The target is a protein from Candidatus Desantisbacteria annotated as DNA polymerase subunit beta, and the sequence used here may be just one domain of it.

Target sequence: MKDISIIKNENILEIVLEVAKKLENIFKNRLKNVILYGSYARGNYNKESDIDVMALVDISNEELSKYYGIVVDAIFDLEIEHGIIISVIKKNYQDYNKYLNILPFYKNVYNEGINIYGRN

Starting design, a 72-residue minibinder: SIEERIEELYEELMEEYADGFEEVGVSDEMKEFLARKFVNAMRKSPPELWDEAIEEMKEYIDRALRKIARSR

This is the structural model for those sequences.
Amino acid sequence: MKDISIIKNENILEIVLEVAKKLENIFKNRLKNVILYGSYARGNYNKESDIDVMALVDISNEELSKYYGIVVDAIFDLEIEHGIIISVIKKNYQDYNKYLNILPFYKNVYNEGINIYGRN
Amino acid sequence: SIEERIEELYEELMEEYADGFEEVGVSDEMKEFLARKFVNAMRKSPPELWDEAIEEMKEYIDRALRKIARSR
């Protein structure tokens, strides 16, 4: 997975670091990774593109569903401040690693993604 | 067309929230942001999942309205 140093757009770098900080405040030591993927990770974005983020968390996918509201509330402030859409998907860390070589979506995130937080 | 159907669904959603937007004083800029977020969500979802995407968007808008109302 690509390293955060590859991000040359300073505005995007600032935003993704703030997203990771918000997620760290919510999940604490259970947050394992924050991954930027999609058009911003590929470098083919435009002003209407979402910032796509995957959070890998040491919480079951079933329990992660109850975090929708707190994540939406935390991210909303950043969306309004920067005038940009931020899409956060939360996934169980073990499930991601277990199915990484099987599920096309996980493969794509791994291959094109930029690691913002946690061990690369 | 898919784009025409997405626009129709957006108009229905905005009509549903019209009174809430007025009461809270939601700006045209915020309405435009919500429109962009809705359209992007619909385009990312296959049509058979649009009902779920719409319900998620409604929860987002509800939360946004509560936050804006509290900051007034």

The binding site combined a helical face, running from the target's Y68 to I80, with neighboring loops and strands. It offered hydrophobic surface at V72, F76, I80, I84 and I85, bordered by the acidic residues E48, D50, D52, D73, D77 and E79. The binder approached with its second and third helices.

All structures and binding outcomes described here were computed, and none was measured. A script chose the substitutions, and each variant was built on and compared with the best design so far, called the baseline.

## D28E and R36A

Judged against the starting design, D28E with R36A conferred improved predicted binding. Both sat in the binder's second helix, where position 28 had no lasting contact before or after. R36 had grazed the target's K47, G83 and I85, while alanine only brushed I85. Meanwhile, the binder's K37 gained a hydrogen bond to the backbone of the target's I86. Trimming a long neighbor may have let that lysine settle, though neither substitution was tested alone. This became the baseline.

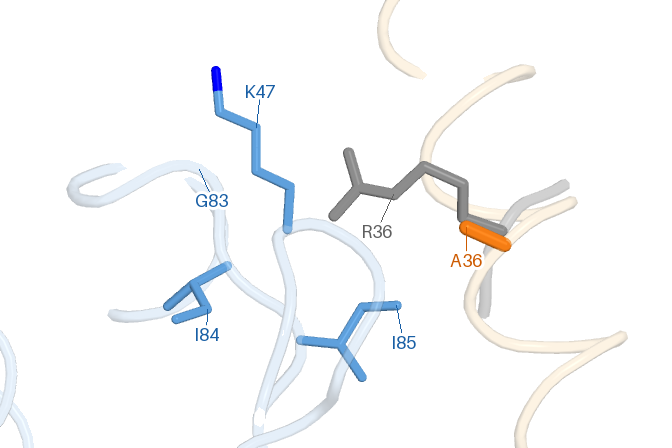
R36A near the target's K47, G83, I84 and I85, with the old side chain in gray, the new one in orange and target residues in blue. Here and below, any dashes link polar atoms that lie close in one sampled model; the discussion ignores those that don't recur across predictions.

## N40Y and R63K

N40Y with R63K came out worse than the baseline in the prediction. In helix 2, N40 had hydrogen bonded to the backbone of the target's E48, whereas tyrosine lay against D50 and I85 and bonded to S87. In helix 3, lysine kept R63's salt bridge to the target's D73 but traded contact with G69 and V72 for F76.

The binder also shifted. Its F33 and Y60 found extra packing, but M30 left the target's F76, K37 lost its backbone hydrogen bond, and K44 lost its salt bridge to the target's D50. The new contacts apparently did not repay those losses, and the baseline stood.

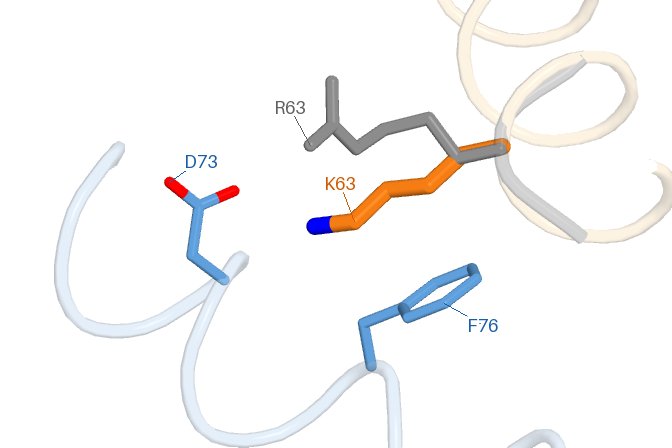
R63K with the target's D73 and F76, showing the old binder laid onto the new pose.

## K37D and E59R

The binder with K37D and E59R was expected to bind far less avidly than the baseline. K37 had formed a salt bridge with the target's E79, rested against I85 and bonded to the I86 backbone. E59, in helix 3, had leaned on the target's Y68. The variant could not be placed reliably, so its contacts are unknown. Still, aspartate is much shorter than lysine and would bring negative charge toward an acidic partner, making K37D a plausible culprit. Both were discarded.

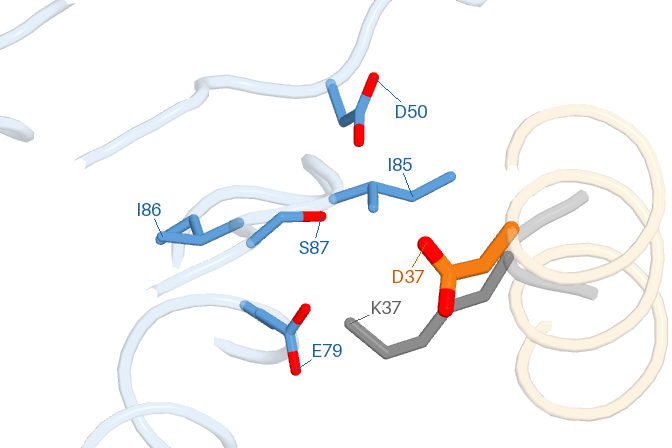
K37D laid onto the earlier design's pose, near the target's D50, E79, I85, I86 and S87.

## R43K, E56K, E59N and Y60H

With R43K, E56K, E59N and Y60H, the modelled complex seemed much more loosely bound. R43 in helix 2 had made no regular contact, but the others lined the interface on helix 3. E56 and E59 had flanked the target's Y68, with E56 also making a backbone hydrogen bond. Y60 had covered the target's V72 and F76 while hydrogen bonding to E79. Histidine has less reach and less hydrophobic surface for that double job, although blame cannot be assigned without a dependable pose, and none emerged. The baseline was retained.

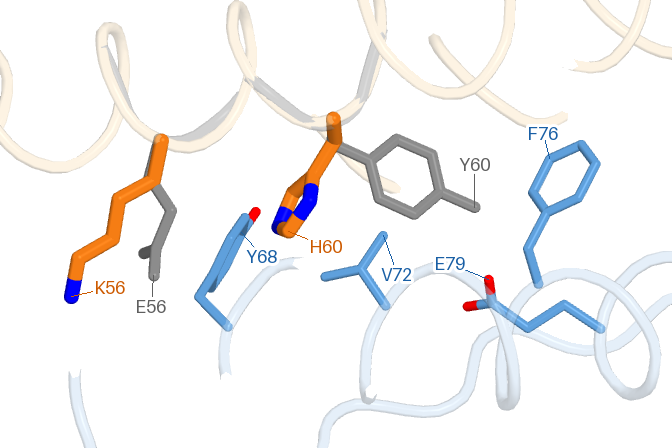
Y60H and E56K laid onto the earlier design's pose, beside the target's Y68, V72, F76 and E79.

## G20R and L49Y

The G20R and L49Y variant showed improved predicted binding. Position 20 lay in the binder's first helix and position 49 in a loop, and neither engaged the target before or after, so contacts do not explain the gain. Replacing glycine often steadies a helix, but that is only a possibility here. Both substitutions joined the baseline.

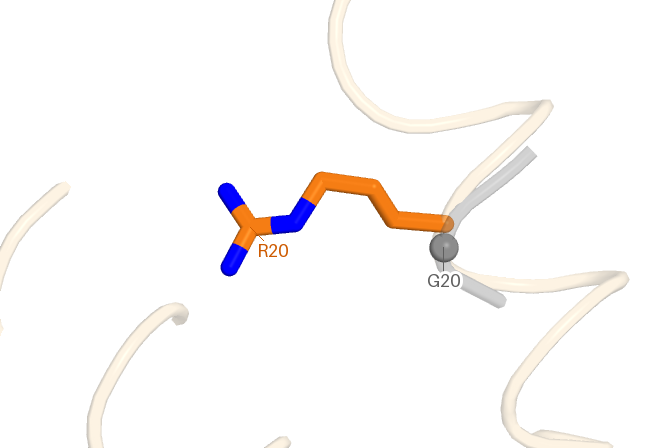
G20R, with no target residue close enough to be drawn.

## K37M and N40L

In terms of predicted binding, K37M with N40L made the binder far inferior to the baseline, and no trustworthy pose was found. Methionine resembles lysine in shape but cannot pair with the target's E79 or donate a side-chain hydrogen bond to the I86 backbone. Leucine likewise lacks the amide with which N40 had reached the backbone of the target's E48. This stretch of helix 2 probably needed its polar groups, and the pair was dropped.

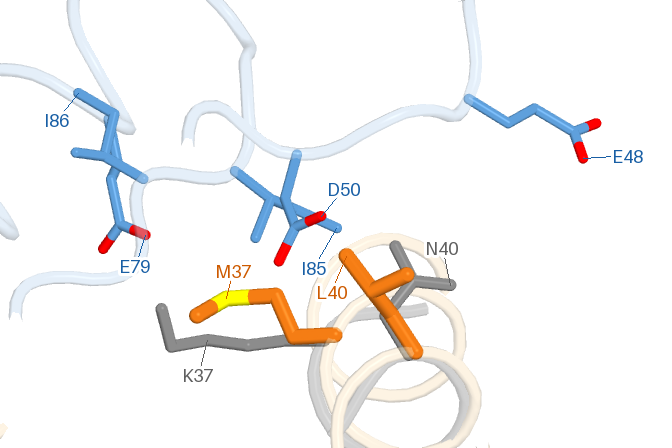
K37M and N40L laid onto the earlier design's pose, near the target's E48, D50, E79, I85 and I86.

## A36V, K37R, N40Q and R63Q

Against the baseline, A36V, K37R, N40Q and R63Q conferred greatly diminished predicted binding. Valine sat more fully against the target's I85, and glutamine at 40 preserved the bond to the target's E48 backbone. Arginine at 37 kept the contacts with the target's E79 and I85 but missed the I86 backbone. Glutamine at 63 still touched the target's G69 and V72, with hydrogen bonds to G69 and D73 in place of the D73 salt bridge.

The binder's Y60 also gained a backbone hydrogen bond with the target's Y68, while E56 stopped packing against it. Even similar-looking replacements can give up a charge pair or a well-aimed hydrogen bond, which may have been the cost here. None was kept.

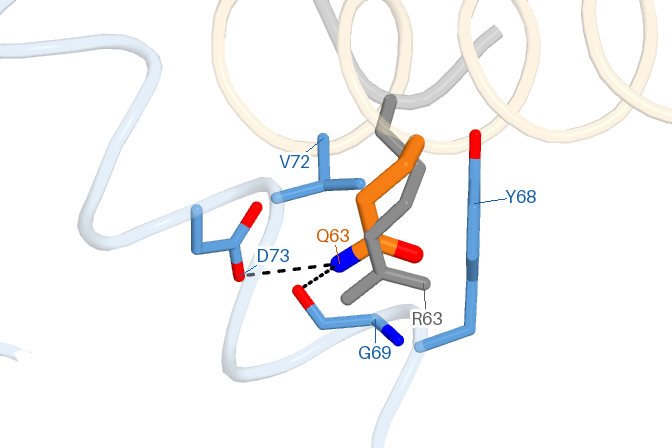
R63Q beside the target's Y68, G69, V72 and D73.

## E59F and Y60W

E59F with Y60W was computed to be far worse than the baseline. Phenylalanine extended position 59's contact from the target's Y68 to G69. Tryptophan still covered V72 and F76 but lost tyrosine's hydrogen bond to E79. On helix 2, the binder's K37 and N40 both lost their bonds to the target backbone, although N40 picked up the target's D50 and F33 reached I80. Extra aromatic bulk seemed a poor trade for the original polar contacts, and the baseline stayed.

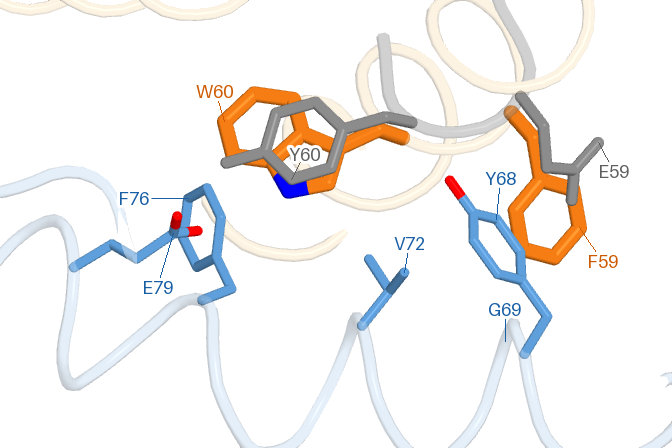
Y60W and E59F with the target's Y68, G69, V72, F76 and E79.

## F33Y and A36H

The binder carrying F33Y and A36H was predicted to hold the target far less avidly, and its placement was uncertain. In helix 2, F33 had nestled against the target's E79 and I85, with A36 just skimming I85. A hydroxyl on the ring might have been crowded or buried without a partner, and histidine might have been an awkward fit beside it. Neither was carried forward.

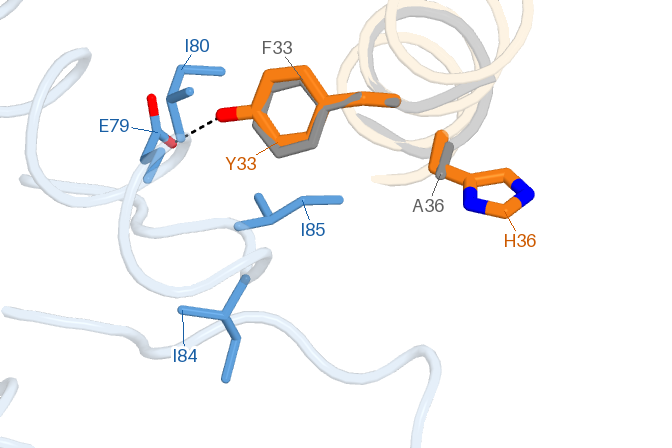
F33Y and A36H near the target's E79, I80, I84 and I85.

## D51P and R63H

With D51P and R63H, the predicted complex looked far looser. Position 51 in helix 3 stayed clear of the target, though proline could have affected the helix itself. Histidine at 63 touched the target's Y68, G69 and V72 but lost the D73 salt bridge, as expected for a shorter, mostly neutral side chain. The binder's E56 also lost its packing against the target's Y68. The baseline was unchanged.

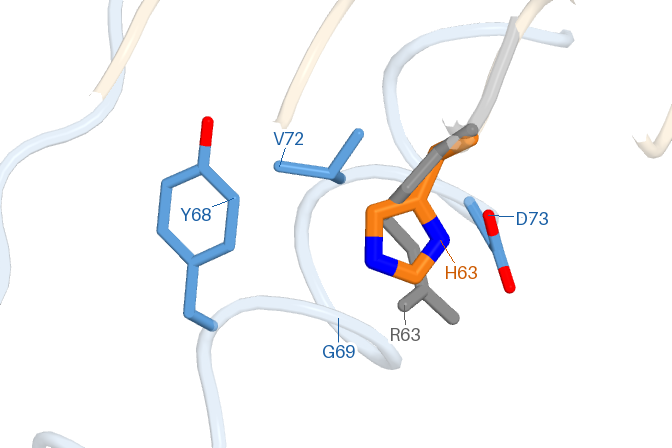
R63H, from the variant with D51P, beside the target's Y68, G69, V72 and D73.

## E28D, E48G, R63H and S71A

The variant with E28D, E48G, R63H and S71A showed sharply reduced binding in the model. The binder's positions 28 (helix 2), 48 (a loop) and 71 (helix 3) had no persistent contacts in either form. Histidine remained against the target's G69 and V72 but again gave up the bridge to D73, and the binder's N40 lost its bond to the target's E48 backbone. Proline was absent this time, which strengthened the suspicion against R63H. The set was discarded.

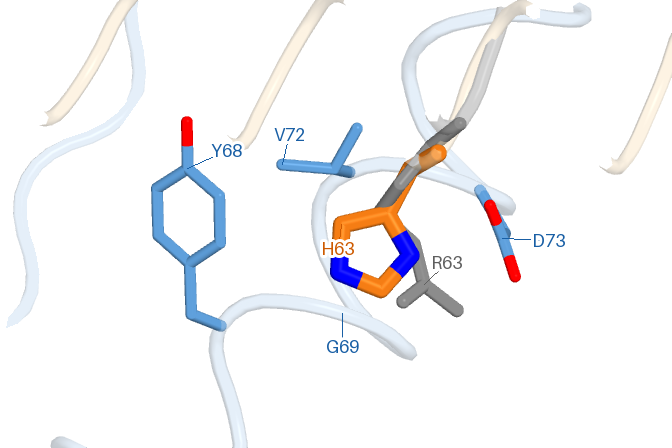
R63H, from the variant with E28D, E48G and S71A, near the target's Y68, G69, V72 and D73.

## D19E, E28D, A36R and R63H

For predicted binding, D19E, E28D, A36R and R63H left the binder far inferior to the baseline. Positions 19 (helix 1) and 28 stayed off the interface. The restored R36 formed a salt bridge with the target's E48, and the binder's N40 gained a hydrogen bond to the target's D50. However, H63 again touched the target's Y68, G69 and V72 without bridging to D73, and the binder's E56 no longer rested on Y68.

R63H had now accompanied a large drop with three different sets of partners. That suggests the charge pair mattered, though it was never tested alone. The baseline remained.

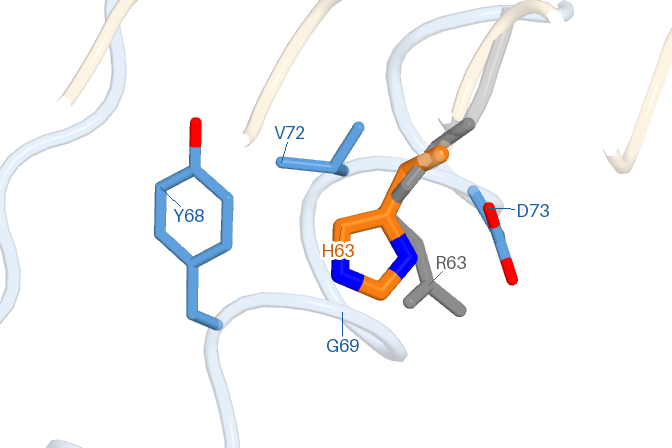
R63H, from the variant with D19E, E28D and A36R, next to the target's Y68, G69, V72 and D73.

## K44R and Y60I

Relative to the baseline, K44R with Y60I greatly diminished predicted binding and left no credible pose. K44 in helix 2 had bridged to the target's D50 and D52, and arginine would keep that charge with a different shape. Isoleucine would remove both the ring lying on the target's V72 and F76 and the hydroxyl bonding to E79. That looks like the harsher change, but the two cannot be separated, and neither was kept.

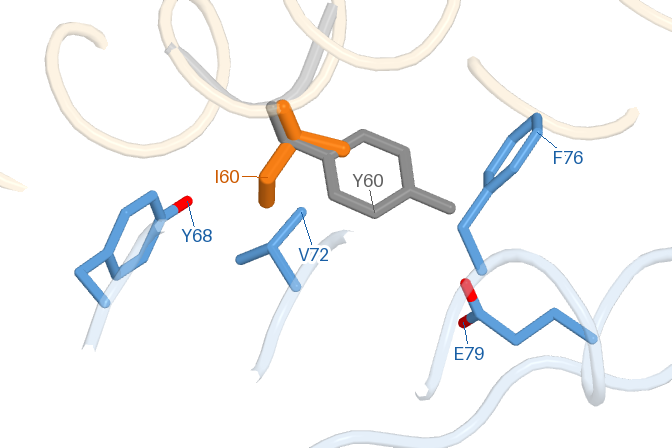
Y60I laid onto the earlier design's pose, with the target's Y68, V72, F76 and E79.

## F33L and E59Q

F33L with E59Q fared far worse than the baseline in the calculation. Glutamine at 59 lay against the target's Y68 just as glutamate had, though without the charge. Where phenylalanine had sat firmly on the target's E79 and I85, leucine only grazed I84 and I85. The smaller side chain probably left this patch underfilled. Together with the F33Y variant, this hinted at a need for phenylalanine's particular shape. The baseline held.

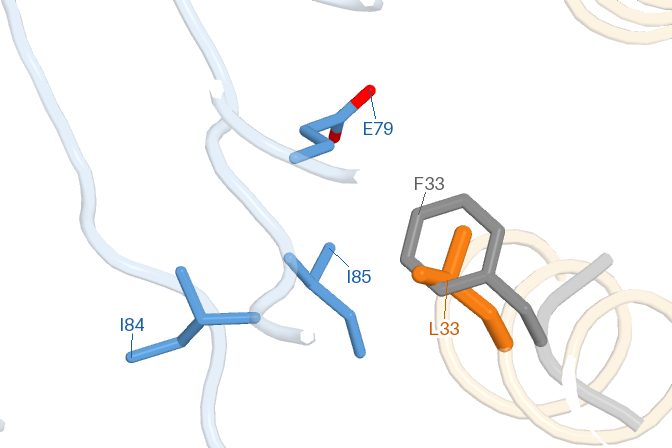
F33L near the target's E79, I84 and I85.

## Y17R, S45T, I54V and R70A

The binder with Y17R, S45T, I54V and R70A was expected to bind more avidly than the baseline. Position 17 lay in helix 1, 45 in a loop, and 54 and 70 in helix 3, and none made sustained contact before or after. Yet the binder's F33 gained packing against the target's I84, and K44 gained a hydrogen bond to the target's S87. The substitutions may have subtly adjusted how helix 2 was presented, with no way to credit any one of them. This became the baseline.

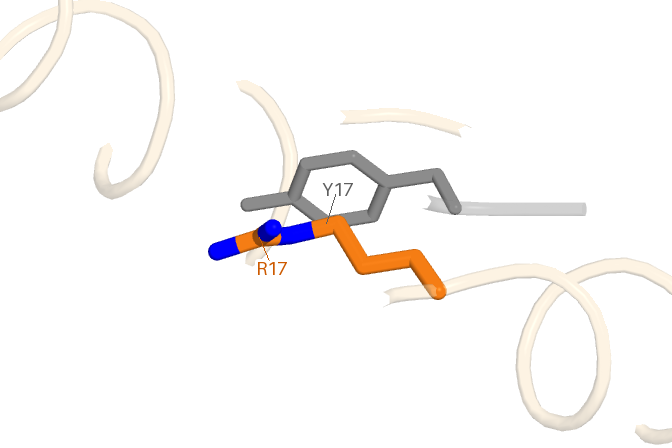
Y17R, with no target residue near enough to be shown.

## I2V and V24I

With I2V and V24I, the modelled complex seemed about as tightly bound as the baseline. Both were small hydrophobic swaps in helix 1, out of contact with the target before and after, which fits the lack of a clear effect. They were not adopted.

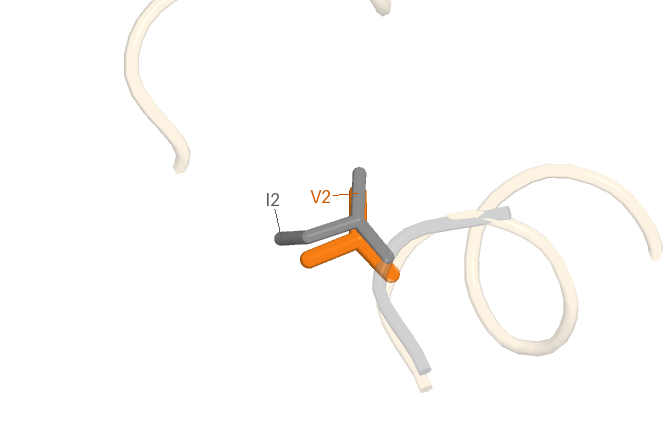
I2V, with no target residue close enough to appear.

## What this target wants from a binder

The best design overall carried Y17R, G20R, D28E, R36A, S45T, L49Y, I54V and R70A. It was predicted to bind far better than the starting design, with a confidently modelled interface.

Final sequence: SIEERIEELYEELMEERADRFEEVGVSEEMKEFLAAKFVNAMRKTPPEYWDEAVEEMKEYIDRALRKIAASR

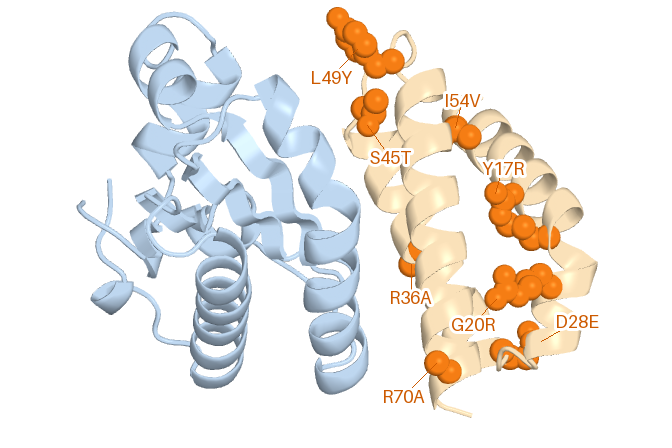
The whole final complex, with the target in pale blue, the binder in pale orange and side chains that differ from the start as orange spheres.

The predictions favored a hydrophobic center with well-placed charges around it. On the binder, phenylalanine at 33 fitted against the target's E79, I84 and I85, and tyrosine at 60 supplied a ring for V72 and F76 plus a hydroxyl for E79. The binder's M30, A64 and I68, never varied, also covered the target's F76, while E56 and E59 met its Y68.

Around the edge, the favored binder offered positive side chains to the target's acids: K37 to E79, K44 to D50 and D52, R63 to D73, and the unvaried K67 to D77. Its K37 and N40 also hydrogen bonded to the target's backbone at I86 and E48, respectively, and a small residue at 36 was compatible with that arrangement.

Because substitutions always came in groups, the advice for each position is an inference. The predictions argued against removing the positive charges at 37 or 63, putting a bulky or nonpolar residue at 40, or altering the rings at 33 and 60, and they offered no support for lysine-arginine swaps at the interface. Every predicted gain came from leaving the main contact residues intact and changing positions at the margin of the interface or away from it.